A glutamate sits in a loop just inside the amino terminus of our target, a GIY-YIG domain-containing protein, and a nanobody gathers much of its CDR2 around that one acidic residue. Every structure and binding outcome you will meet here is computed, and none comes from an experiment.

Here is the target: MKEGYVYILANSKRTVLYTGVTSDLLQRVFDHKKGQGCEFSKKYNTYYLMYYDIHQTMYEAITREKQIKKWNREWKVNLIRSINPTMKDFWNEILPDGRMHF

And here is the starting nanobody: EVQLLESGGGEVQPGGSLRLSCAASGFTLSDGFMSWYRQAPGKQREWVSTITTSGKTLYAESVKGRFTISRDNAKNTLYLQMSSLRAEDTAVYYCARTSKSGGIFGPEGVDVWGQGTLVTVKP

In silico complex, binder last:
């Protein structure tokens, strides 16, 4: 069974948000940070991990991602702050110790 | 009846170790995500660790490197091995089943709670 990740990225000022879904969160966020993600992230510099969650299937993750994409900014920020009150980059929380540093 | 029953709590000195167990009944523990939460006196219940269906393990930053979540499918039992315990680890620890439709962190992420087991780390 393939688990799915839903995530939200932001730019450095946290003014632009990007919602995505992936089967491999660590690799996907790393690709975004290296400018090898999607066109939106390259254009708006949304490289900082604000939120993630794990669903038991990719179907559930995609379903959740579609819900979140329809939300206004306030709802997305409320979701982020439910686990990340200071809106810090969660990248270091998902890293294995010392493996994928910048 | 779906039930989770925690055991293994008790008093321990700082730096000590303790293993918590959570016996599941009425469902197969390995068919979903299973989690540990804890609640210190006067504080909100907080997420500690999750093991996913595929066996991936996740930990709150405050316990990473000190706690290990695992499961024994033959016994339908979830474990939390705690080491290098500190005073701030004192709490009631709860076993939890993650909702199939929810994620780990979102609202309604837990659909079954255990009754809890108290861990006290003496000063």

We number straight along each chain, without an antibody scheme. That glutamate is the target's E3, and beside it in the site is a strand running through Y52, D53, I54 and H55, against which the binder lays CDR3. Every substitution is in the binder, and each variant is compared with the best design so far, which we call the reference.

We begin in CDR3 with G to L at position 106, where glycine makes a backbone hydrogen bond to the target's D53. Predicted binding versus the reference is equivalent, so glycine stays. Leucine loses that bond and only grazes the target's Y51, L79, S82 and I83, but new backbone bonds from binder S101 and G102 to target H55 may compensate.

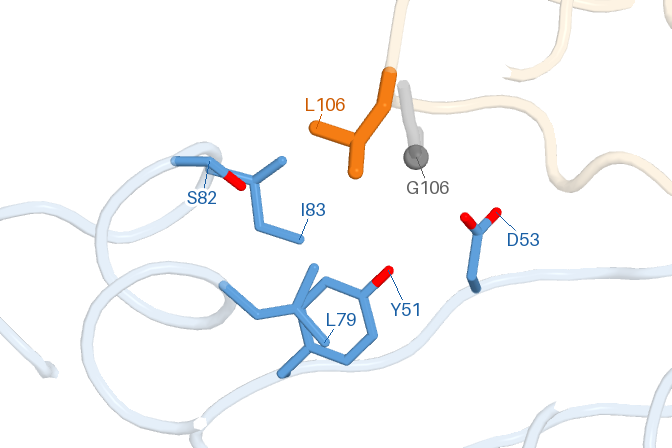
G to L at position 106, with the old residue gray, the new one orange, and target Y51, D53, L79, S82 and I83 blue. In every panel, a dashed line is a polar contact in that particular model; the text goes by what most predictions agree on, which may be fewer bonds.

Now take S to L at position 101, where serine brushes the target's H55 and E60. The predicted change in binding is essentially none, and the reference stands. Leucine merely skims E60, and although binder K100 now rests against target Q56, the added hydrophobic bulk seems to find little to cover.

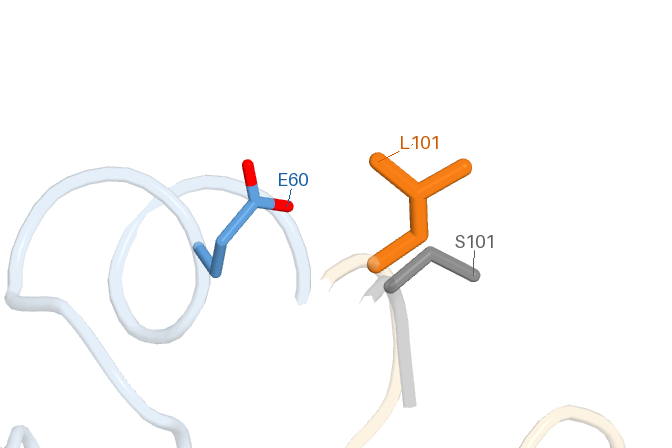
S to L at position 101, beside target E60.

At that same lightly engaged serine, consider S to R at position 101. This variant's predicted affinity increases, and it becomes the reference. Arginine still only brushes the target's H55 and E60, so the contacts don't explain the gain, though a positive charge near that glutamate plausibly helps.

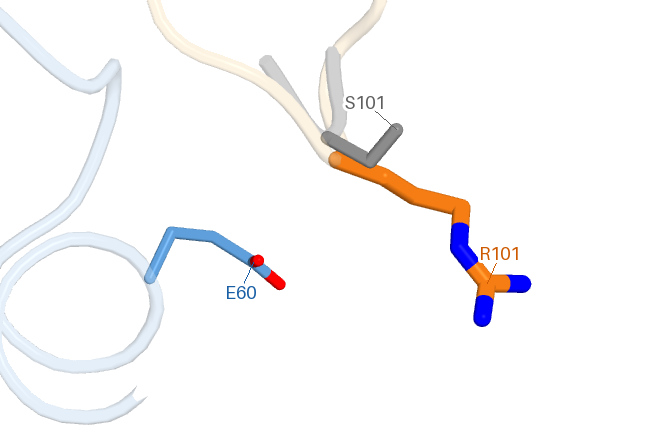
S to R at position 101, beside target E60.

Further along CDR3 comes F to A at position 105. The phenylalanine lies against the target's Y52, D53 and I83, with a backbone bond to D53. This variant is predicted to be a weaker binder, and we set it aside. Alanine keeps the bond and touches Y51 and D53, but no longer packs against Y52 or I83, which suggests that reach matters here.

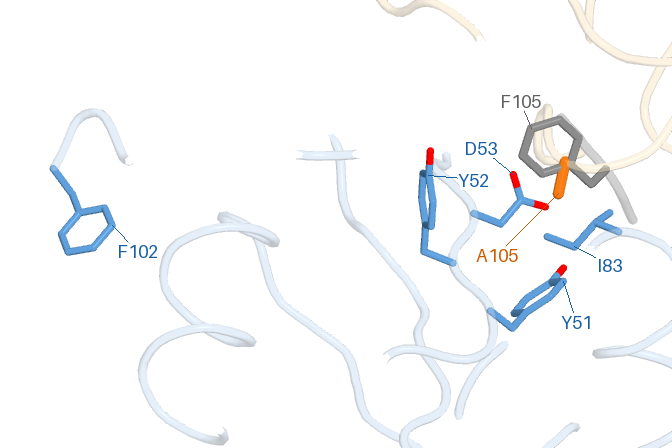
F to A at position 105, among target Y51, Y52, D53, I83 and F102.

Over in CDR1, we have F to S at position 33, where the ring rests on the target's E3, I54, H55 and Q56. Judged against the reference, the modelled hold is far looser, so phenylalanine stays. The variant cannot be placed reliably on the target, leaving no new contacts to read. Presumably a small polar side chain cannot replace a ring that spans loop and strand.

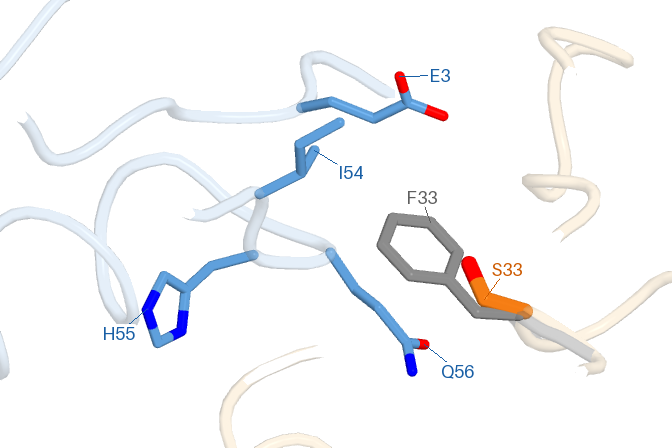
F to S at position 33, overlaid on the earlier design's pose, with target E3, I54, H55 and Q56.

Return to the phenylalanine lying on the target's Y52, D53 and I83, this time with F to R at position 105. Against the reference, predicted binding is stronger, and we carry arginine forward. It preserves that packing and the backbone bond while adding a salt bridge to target E93. The pose shifts, giving up some strand contacts and bringing the binder's framework E61 against target K88 and E93. Arginine's long stem probably stands in for the ring while its tip supplies a complementary charge.

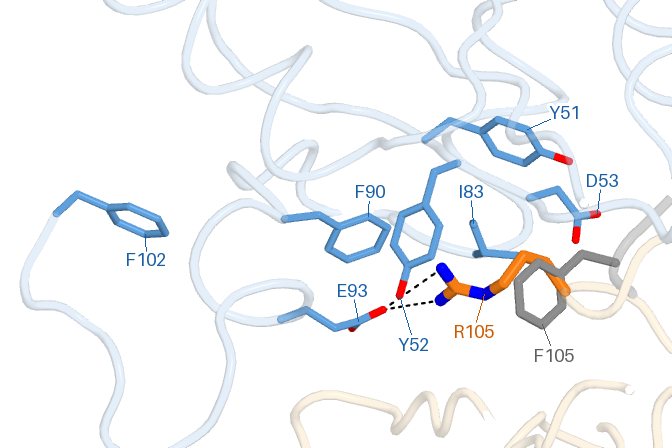
F to R at position 105, among target residues including Y52, D53, I83 and E93.

Next is G to K at position 103, a CDR3 glycine in glancing contact with the target's D53, I54 and H55. The computed change in binding is a large decrease, and we keep glycine. Lysine only grazes Y51, D53 and L79, while hydrogen bonds from elsewhere in the binder to target E3, H55 and Q56 disappear. The loop may need glycine's small size or flexibility to sit properly.

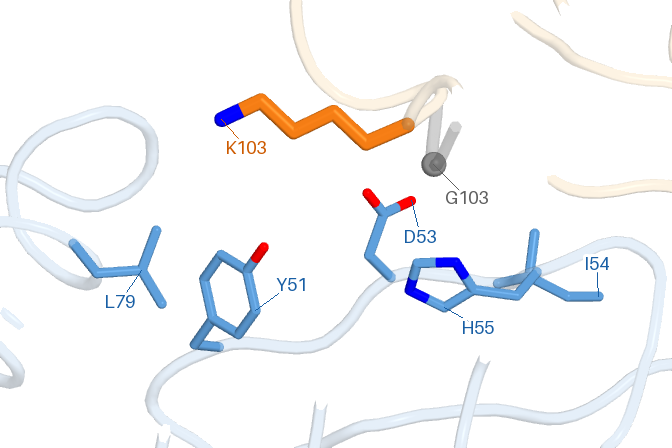
G to K at position 103, with target Y51, D53, I54, H55 and L79.

Its neighbour, which lightly touches the target's I54 and H55, takes G to Q at position 102. Predicted affinity decreases, so this glycine also stays. Glutamine makes the same faint contacts, and binder K100 settles against target Q56, but binder R101 loses its backbone bond to H55. A side chain here perhaps disturbs the loop's path.

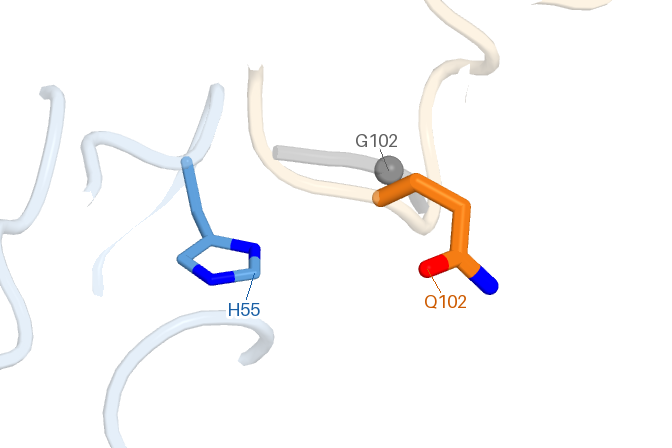
G to Q at position 102, beside target H55.

Near the base of CDR3, try T to R at position 98, where threonine has a backbone bond to the target's Q56. This variant is expected to bind more weakly than the reference and is dropped. Arginine hardly engages Q56. Binder K64 gains a salt bridge to target E93, but binder E61 loses its bonds to K88 and E93, so the larger residue seems to unsettle distant contacts.

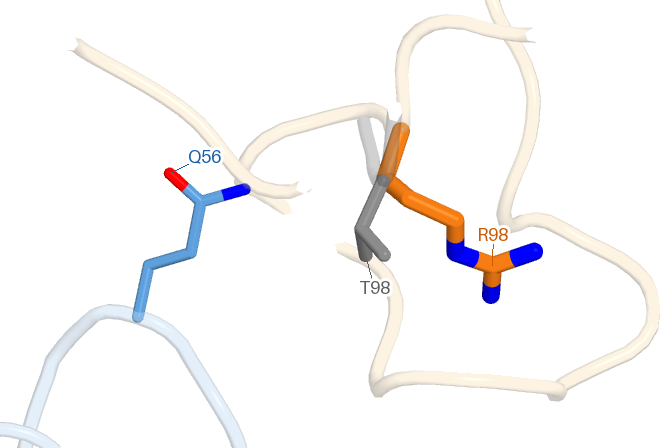
T to R at position 98, beside target Q56.

We move to CDR2 for T to Y at position 52. Threonine both presses against the target's E3 and hydrogen bonds to it. Compared with the reference, the predicted hold is looser, and threonine remains. Tyrosine still lies against E3 but bonds to target Y5 instead, while binder F33 loses its packing on E3 and H55. A short hydroxyl side chain apparently fits this space better.

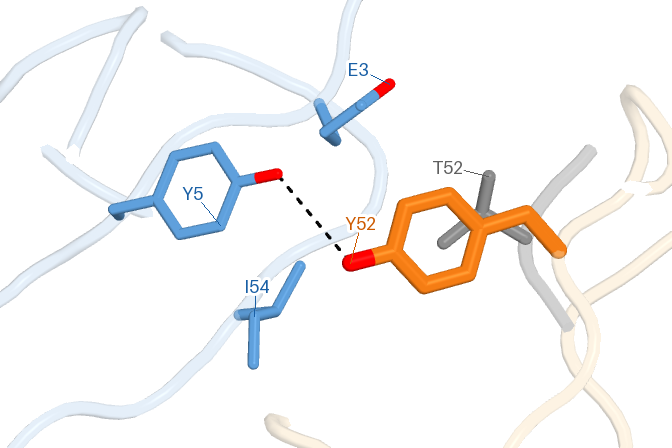
T to Y at position 52, with target E3, Y5 and I54.

Also in CDR2 is L to T at position 58, where leucine leans on the target's I54. Modelled binding versus the reference is weaker, so we retain leucine. Threonine scarcely reaches I54, and binder T53 and S54 each lose a hydrogen bond to target E3. Leucine's hydrophobic contact may help hold the whole loop in place.

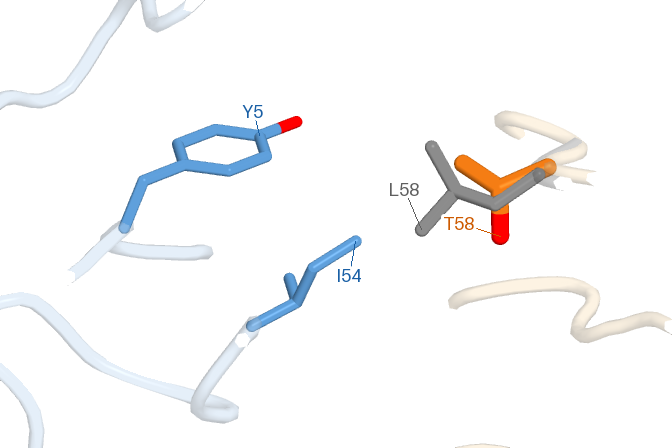
L to T at position 58, with target Y5 and I54.

Back in CDR3, consider I to V at position 104. Isoleucine sits against the target's I54 and makes a backbone bond to D53. The variant's computed affinity increases, making it our reference. Valine keeps both interactions, and binder T53 loses a hydrogen bond to target E3, so the contacts offer no clear reason for the improvement.

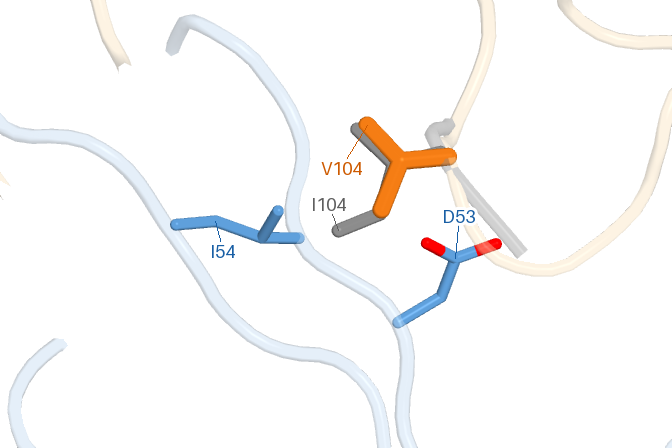
I to V at position 104, with target D53 and I54.

Now comes Y to R at position 59, a CDR2 tyrosine that just skims the target's Y52 and E93. The predicted change in binding is an increase, and this substitution joins the reference. Arginine's contacts are equally faint. Binder L58 gains packing on target Y5, while binder K64 and R101 lose bonds to E93 and E60, respectively. Attraction toward the acidic E93 is a possible cause, though no salt bridge from this arginine appears.

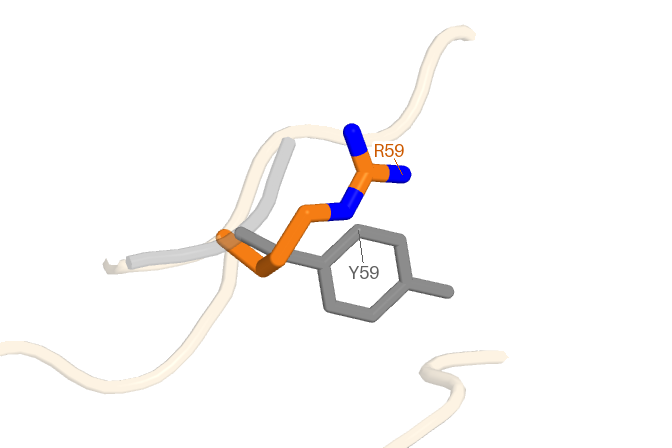
Y to R at position 59, with no target residue near enough to be drawn.

Then we have S to G at position 54, where serine hydrogen bonds to the target's E3. This variant is predicted to bind no differently from the reference, and serine stays. Glycine makes no lasting contact, and binder F33 and T52 also let go of E3. The contacts don't explain why those losses cost so little.

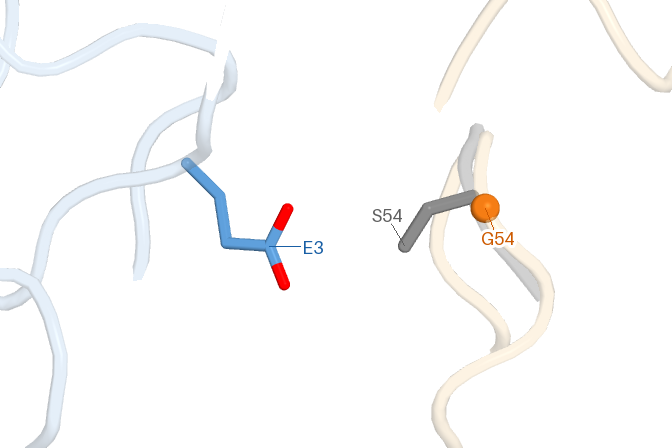
S to G at position 54, beside target E3.

Consider R to K at position 101. In the current reference, this arginine rests against the target's E60 and has a backbone bond to H55. The modelled hold is neither firmer nor looser, so we keep arginine. Lysine reproduces both contacts, suggesting that either long, positive side chain will serve.

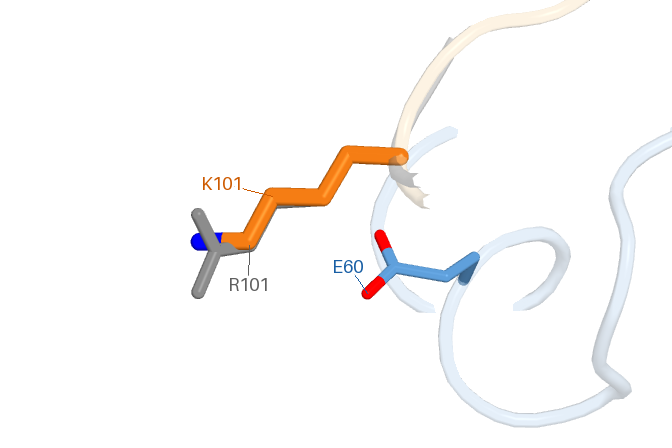
R to K at position 101, beside target E60.

And now R to G at position 105, where arginine lies along the target's Y52, D53 and I83, hydrogen bonds to the first two, and pairs with E93. Against the reference, predicted binding is far weaker, and arginine stays. Glycine retains only a glancing touch on I83, and other binder residues lose contacts with target Y5, H55 and K88. As with alanine, the likely problem is the loss of a side chain that connects the target's strand and helix.

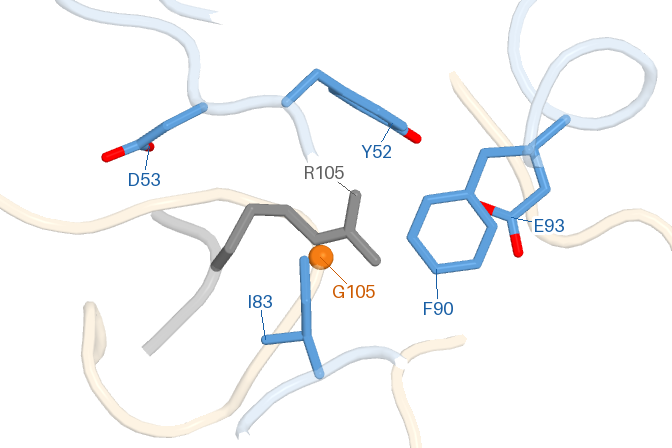
R to G at position 105, with target Y52, D53, I83, F90 and E93.

The best design overall therefore carries Y to R at position 59, S to R at position 101, I to V at position 104 and F to R at position 105. It is predicted to bind far better than the start, with a confidently modelled interface.

Here is its sequence: EVQLLESGGGEVQPGGSLRLSCAASGFTLSDGFMSWYRQAPGKQREWVSTITTSGKTLRAESVKGRFTISRDNAKNTLYLQMSSLRAEDTAVYYCARTSKRGGVRGPEGVDVWGQGTLVTVKP

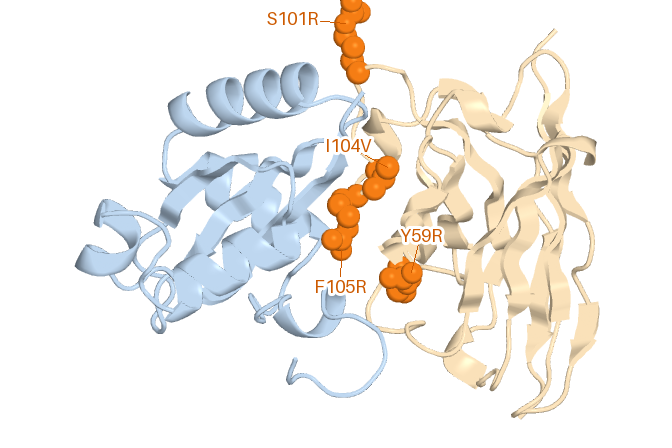
The whole final complex, with the target pale blue, the binder pale orange, and side chains that differ from the start as orange spheres.

So what does this target want from a binder? The predictions favor an aromatic ring at binder position 33, over the target's E3 and I54 through Q56, and a long side chain at 105, best of all an arginine that covers Y52 and I83 and reaches E93. Against target I54, they favor hydrophobic residues: leucine at 58, and valine over isoleucine at 104. They also favor positive charge at 101, near target E60, and arginine at 59, for less evident reasons. The binder's framework E61 contacts target K88 and E93, though no variant tests it directly.

What the predictions discourage is shrinking the side chains at 33, 58 or 105, or putting bulky ones in place of the threonines at 52 and 98 or the glycines at 102 and, especially, 103, where CDR3 runs alongside the target's strand.